The target was serine acetyltransferase from Bacillota, an enzyme that acetylates serine on the route to cysteine.

Target sequence: MIPYQADIGEGTIIGYQGIGVVIHKRCVIGRNCHIAQNVTMGGTSDLYEVPILGDNVSVGAGANIIGAVHVGNNVKIGAGAVVIRDIPNNCIAVGVPARIIKKE

The site was a surface of short strands and connecting loops, rich in glycine and alanine, with a 78-residue minibinder lying across it.

Starting binder sequence: SLSEKEQEKKGDELLENAGKKIKKMLKKVAEKSGDFDAEEIFKIILNQMKNILKANGLEQLKQYIAIMEKALEAELSQ

In silico complex, binder last:
Amino acid sequence: MIPYQADIGEGTIIGYQGIGVVIHKRCVIGRNCHIAQNVTMGGTSDLYEVPILGDNVSVGAGANIIGAVHVGNNVKIGAGAVVIRDIPNNCIAVGVPARIIKKE
Amino acid sequence: SLSEKEQEKKGDELLENAGKKIKKMLKKVAEKSGDFDAEEIFKIILNQMKNILKANGLEQLKQYIAIMEKALEAELSQ
Repeated sequence: MIPYQADIGEGTIIGYQGIGVVIHKRCVIGRNCHIAQNVTMGGTSDLYEVPILGDNVSVGAGANIIGAVHVGNNVKIGAGAVVIRDIPNNCIAVGVPARIIKKE
Repeated sequence: SLSEKEQEKKGDELLENAGKKIKKMLKKVAEKSGDFDAEEIFKIILNQMKNILKANGLEQLKQYIAIMEKALEAELSQ
């Protein structure tokens, strides 16, 4: 479910026609991102803020980006990752909770 | 291929069984890493599992579960 109100940048691709994808209407996704199937981007029950992604972000299948999280530019998020903290530009993050395994 | 009724029964069983396993693993990961709300994260994952099963069927749910379990198992094995 991808609401039309979400701010999704030019060139961003939501793969497999958005199968299993849930994006909150207040989310921001930058340009040239790739969102795989079964990705969730949403808030928590006690916070108004929702995820904001920069440009050139690749989000692996089944990943969850949750809460007041800012994901920088040129980030790769591994499949099944649970992102609950900010991720700087030019990083690869994986795991539960997601950790940075590489900086470029 | 399985009938629609048989697929629905298997989907419900998979939701229950995988849900219990994922919840248990999330709690263990939270104890190990110490600073995320396992219950809140589980609620989100469970809701996603239900949505995937309802909208996309049993094979998509199996795929999502496999990805989540692999990620959680990797955390617990470190």

All structures here were modelled, and every verdict on binding came from a computed assessment of the interface rather than a measurement.

The target offered a polar patch around N38, T40 and N64, a hydrophobic stretch through I66, V82, I84, V96 and P97, and two arginines, R85 and R99. The binder met these mainly with its second helix (including I41, I44, Q48 and I52), its third helix (including Y64, I67, M68 and E75) and a loop carrying D35 and F36. Each variant was made from the best design so far, called the reference, and compared with it. The starting design was the first reference.

The first variant combined Q to T at position 60 with E to L at position 75, and it scored below the reference. On the binder's third helix, Q60 had rested against target I19, while E75 had formed a salt bridge with target R99 and a hydrogen bond to the backbone of target V96. The variant could not be placed reliably on the target. Losing the charge pair was a plausible cause, but the two replacements could not be separated.

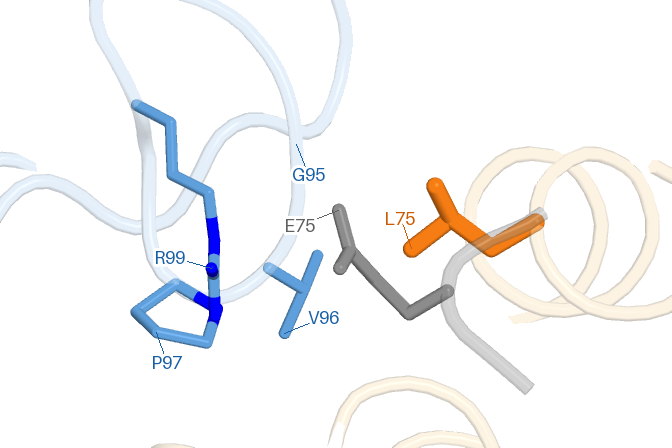
E to L at position 75, with the old side chain in gray, the new one in orange, and target G95, V96, P97 and R99 in blue. The close-ups each come from a single predicted structure, whose polar contacts are dashed; some don't hold up in repeat predictions, and the text doesn't count them.

E to D at position 39 left predicted binding essentially unchanged. Neither acid made a lasting contact with the target from this spot on the second helix, which probably explains the tolerance. New contacts elsewhere, such as binder V29 against target V96, brought no clear benefit, and the replacement was not kept.

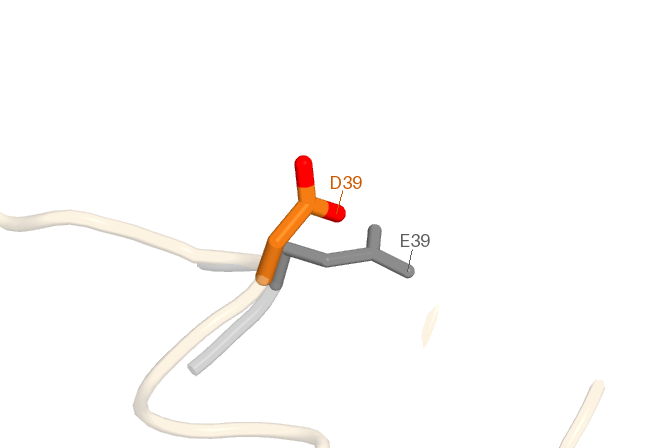
E to D at position 39, with no target residue near enough to be drawn.

With F to Y at position 36, the design scored level with the reference. Either ring lay against target P97 from the binder's loop. Aromatic faces pair well with proline, and the added hydroxyl apparently contributed little, so F36 stayed.

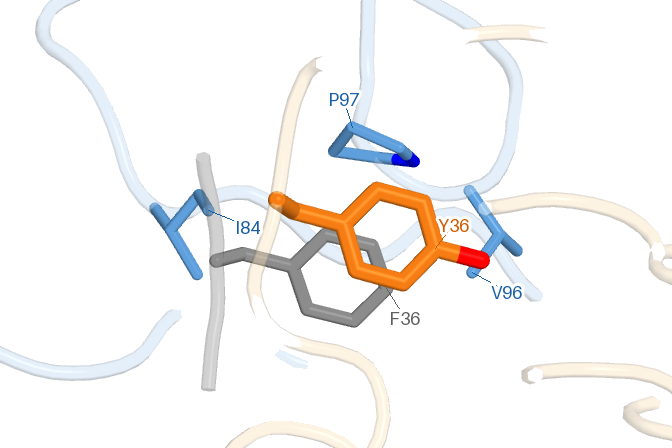
F to Y at position 36, beside target I84, V96 and P97.

I to V at position 41 also made no appreciable difference to the prediction. On the second helix, I41 had packed against target I66, whereas the shorter valine only grazed target V82 and I84. The I66 contact seemed dispensable from this position, but the reference stood.

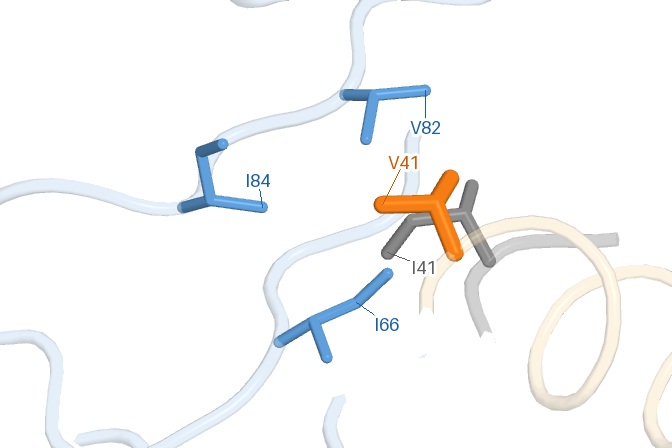
I to V at position 41, near target I66, V82 and I84.

Q to K at position 48 was predicted to improve binding. From the second helix, the glutamine had hydrogen-bonded to target T40 and the backbone of G20 and N38. Lysine gave up the G20 bond, kept the others, added one to target N64 and laid its chain against N38 and T40. Its reach and its amino group probably suited this acceptor-rich patch. Binder I44 also gained packing against target N64 and V82, although binder E75 lost its backbone bond. This variant became the reference.

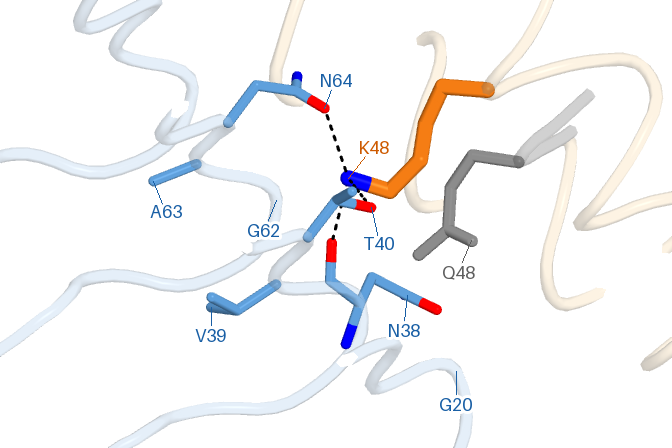
Q to K at position 48, among target G20, N38, T40 and N64.

M to H at position 68 was predicted to impair binding. The methionine had covered target G80 from the third helix, and histidine did the same while bonding to the backbone of target G62. However, binder I41 lost its packing against target I84, as did binder I44 against target N64 and V82. The new bond evidently did not pay for accommodating a rigid ring.

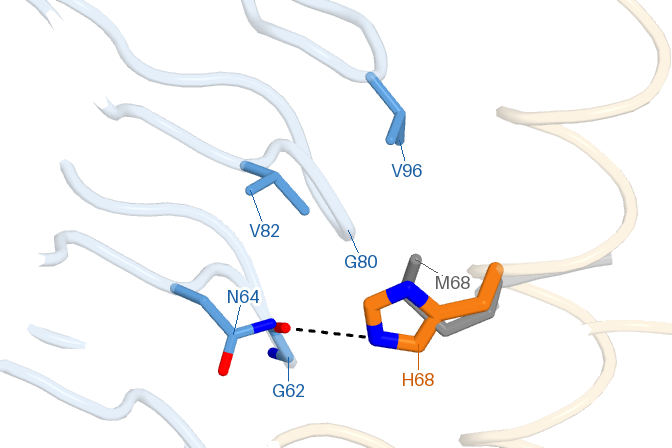
M to H at position 68, near target G62, N64 and G80.

Pairing F to Y at position 36 with A to E at position 71 put the design far below the reference. The ring at 36 still met target P97, and tyrosine had been harmless earlier, so suspicion fell on position 71. The alanine had sat lightly over target A79, G80 and V96, and glutamate probably brought bulk and an unpaired charge to that nonpolar surface. Binder K48 and Q60 also lost packing.

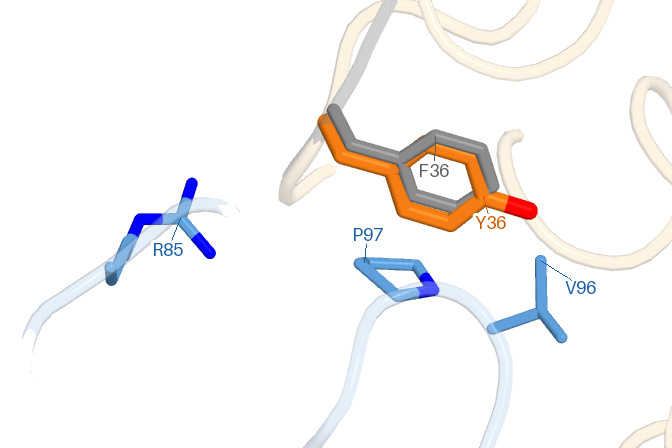
F to Y at position 36, with target R85, V96 and P97.

The next variant, F to E at position 36 with N to M at position 56, scored below the reference. On the second helix, methionine settled against target I19 and G20, which the asparagine had only brushed. But glutamate abandoned target P97, and binder D35 lost its backbone hydrogen bond to target R85, although binder D37 gained a salt bridge there. Removing the ring may have outweighed the gains.

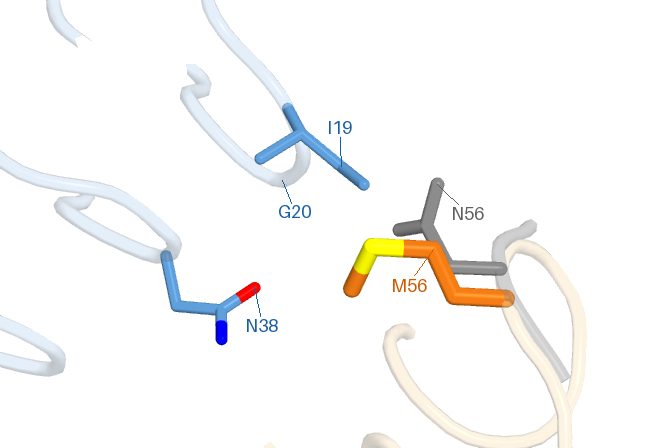
N to M at position 56, beside target I19, G20 and N38.

On its own, E to L at position 75 was predicted to impair binding severely. The glutamate had paired with target R99, which leucine cannot do, and no dependable binding arrangement emerged without it. Since nothing else changed, this was good reason to regard that salt bridge as an anchor for the third helix.

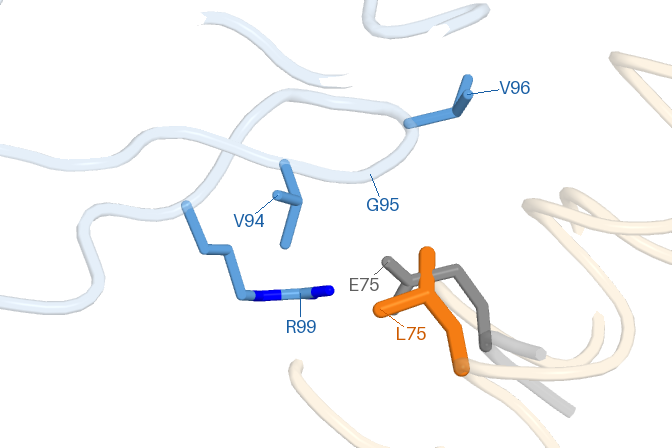
E to L at position 75, near target V94, G95, V96 and R99.

I to R at position 44 together with I to V at position 45 scored far below the reference. Binder I44 had spanned target N64, I66 and V82, with binder I45 also on V82. Arginine kept I66 and bonded to the backbone of target G43, while valine made no consistent contact. Both positions thus let go of target V82, and the thinner hydrophobic packing was a likely cause.

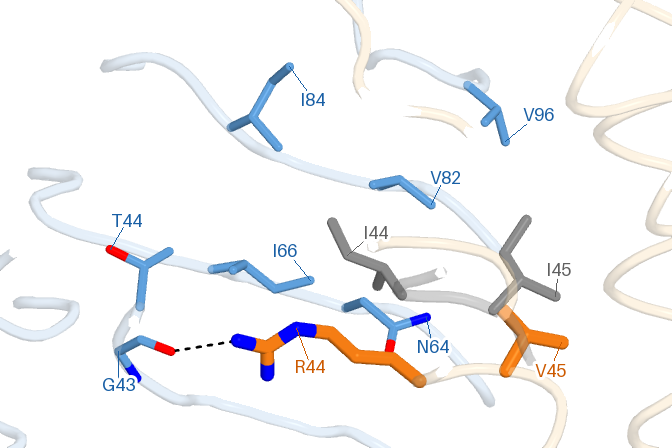
I to R at position 44 and I to V at position 45, with target G43, N64, I66 and V82.

Q to A at position 60 with M to K at position 68 came out about even with the reference. Alanine lost the glutamine's packing against target I19 and its hydrogen bond to target N38. Lysine stayed over target G80 and added bonds to target N64 and the backbone of G62 and G80. A gain may have cancelled a loss, though the pair could not establish that, and neither replacement was retained.

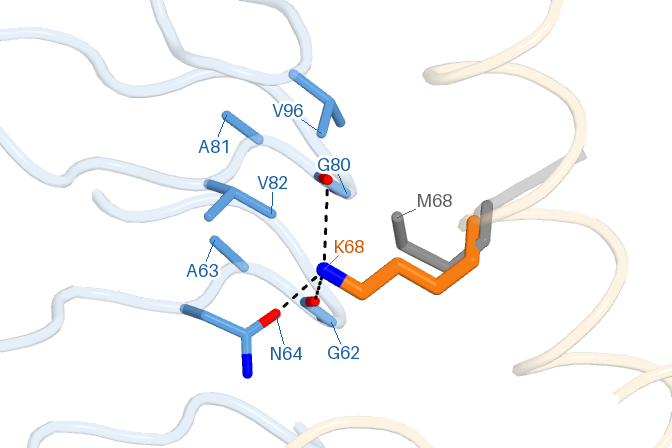
M to K at position 68, among target G62, N64 and G80.

Combining K to Q at position 48 with M to R at position 68 was predicted to impair binding. Glutamine kept hydrogen bonds to target N38 and T40 but lacked the lysine's packing and its bond to target N64. Arginine bonded to the backbone of target G62 and G80 without engaging N64. Undoing the earlier gain at 48 could have explained the decline, leaving arginine's own effect uncertain.

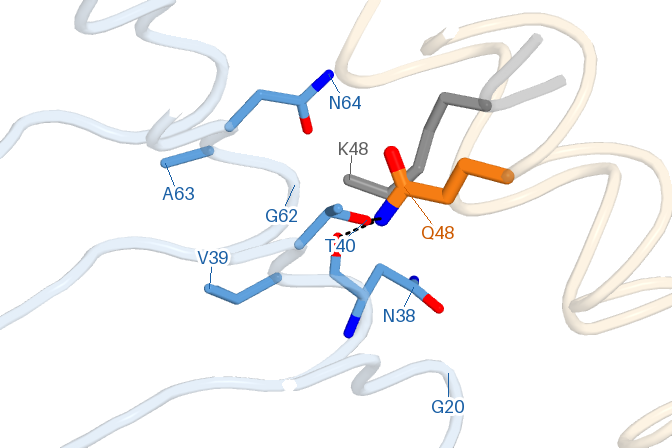
K to Q at position 48, near target N38, T40 and N64.

A variant carrying Q to R at position 60 and I to A at position 67 fell far below the reference. Binder I67 had covered target A61 and A79, and binder Q60 had engaged target I19 and N38. The new complex was too uncertain for its contacts to be read. Alanine was plausibly too short to reach such small partners, but the arginine may have shared the blame.

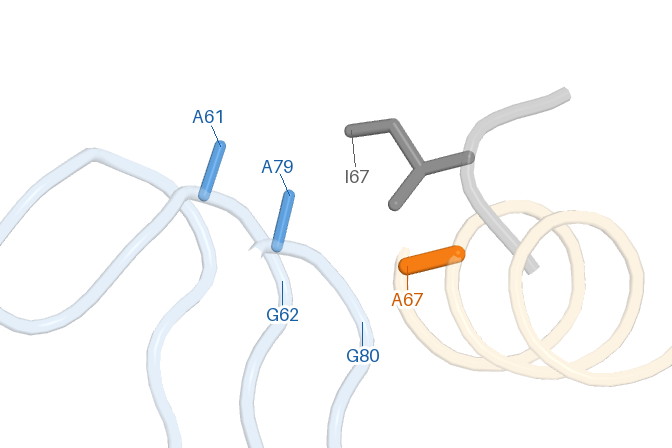
I to A at position 67, with target A61, G62, A79 and G80.

I to Y at position 45 plus N to S at position 56 scored below the reference. Tyrosine still lay against target V82, and serine skimmed target I19 and G20 as asparagine had, so the local contacts explained little. Binder I41 and I44 both lost packing, suggesting that the larger ring disturbed its neighbours on the second helix.

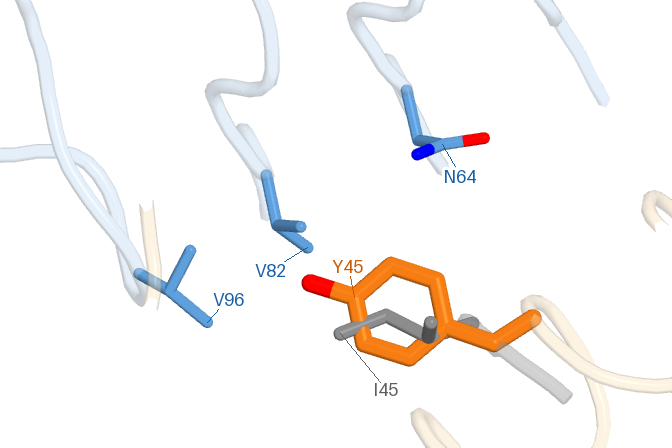
I to Y at position 45, near target N64, V82 and V96.

For Y to R at position 64, the prediction was sharply impaired binding. The binder's tyrosine had rested on target G62 and hydrogen-bonded to target N64. With arginine there was no trustworthy placement of the binder, so I could only infer that a long, charged side chain fitted poorly against this glycine loop.

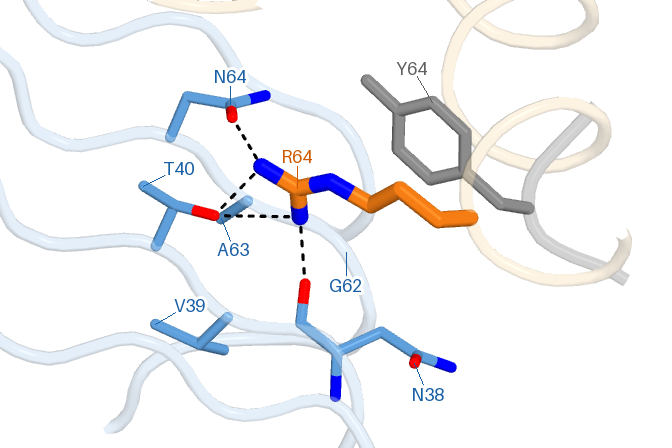
Y to R at position 64, beside target N38, T40, G62 and N64.

K to Q at position 48 with Y to L at position 64 scored far above the reference. Leucine touched target N38 and G62 only lightly and gave up the tyrosine's bond to target N64. Binder Q48 now bonded to that asparagine and to the backbone of target N38 and G62. Because 48 had returned to its original residue, only L64 distinguished this variant from the lower-scoring starting design. The smaller side chain probably gave glutamine better access to the polar patch. Both replacements went into the new reference.

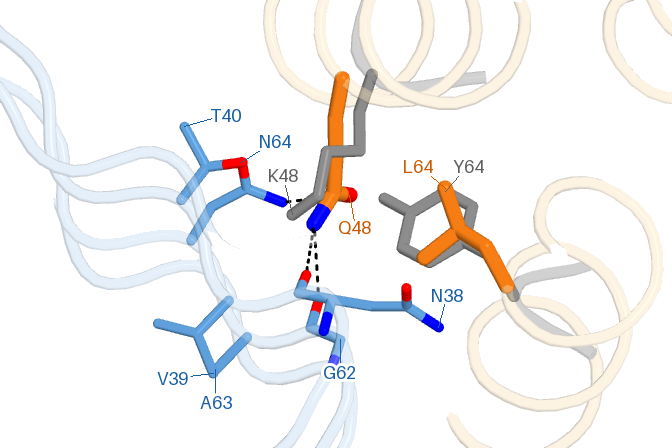
K to Q at position 48 and Y to L at position 64, with target N38, T40, G62 and N64.

L to Y at position 64 with I to W at position 67 was predicted to impair binding greatly. Tyrosine regained its bond to target N64, and tryptophan covered target G62 as well as A61 and A79. Yet binder I41 and I44 both lost target V82, as though the large rings propped the second helix away. Restoring tyrosine might alone have accounted for the drop.

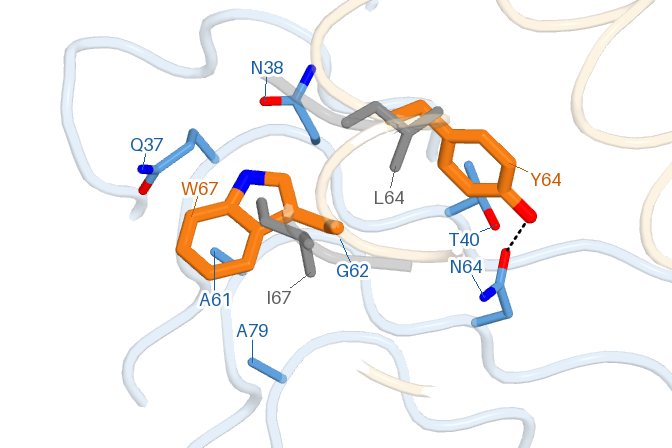
L to Y at position 64 and I to W at position 67, near target A61, G62, N64 and A79.

Q to D at position 63 with M to K at position 68 scored above the reference. Aspartate, like glutamine, scarcely reached target N38. Lysine preserved the methionine's packing over target G80 and added hydrogen bonds to target N64 and the backbone of G62 and G80, while binder L64 settled onto G62. The contacts pointed to lysine as the likelier contributor, although it was never tested alone. Both replacements were kept.

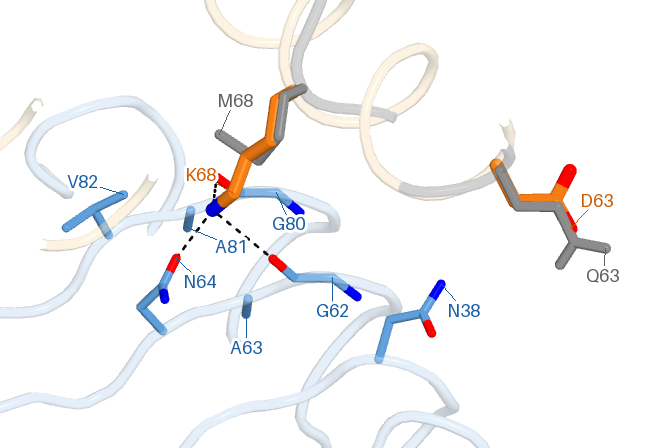
Q to D at position 63 and M to K at position 68, among target N38, G62, N64 and G80.

That variant was the best of the run, scoring far above the starting design with a confidently modelled interface. It carried Q to D at position 63, Y to L at position 64 and M to K at position 68.

Final binder sequence: SLSEKEQEKKGDELLENAGKKIKKMLKKVAEKSGDFDAEEIFKIILNQMKNILKANGLEQLKDLIAIKEKALEAELSQ

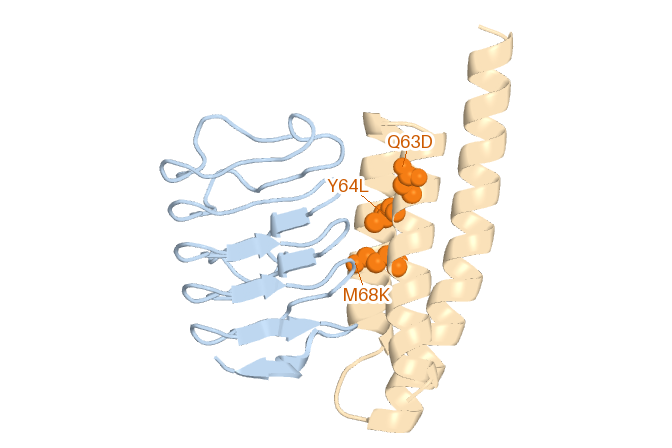
The final complex, with the target in pale blue, the binder in pale orange and the side chains that differ from the start as orange spheres.

Overall, the predictions favored flexible hydrogen-bond donors aimed at the target's N64 and the exposed backbone of its N38, G62 and G80. Glutamine at binder position 48 and lysine at 68 filled that role in the best design, with leucine at 64 alongside. Lysine was preferred at 48 while 64 was tyrosine, so those positions were best judged together. Around this polar centre, the favored binder kept aliphatic side chains at 41, 44 and 45 for target I66, V82 and I84, and isoleucine at 67 for target A61 and A79. It also kept an aromatic ring at 36 for target P97, glutamine at 60 for target I19 and N38, a small residue at 71, and glutamate at 75 for target R99.

The predictions most clearly disfavored leucine in place of the acid at 75, arginine at 64 and histidine at 68. Paired replacements also cautioned against charge at 36, 44 or 71, a large ring at 45, and either shrinking or enlarging 67. An added contact was seldom enough when the second helix lost its hydrophobic packing in exchange.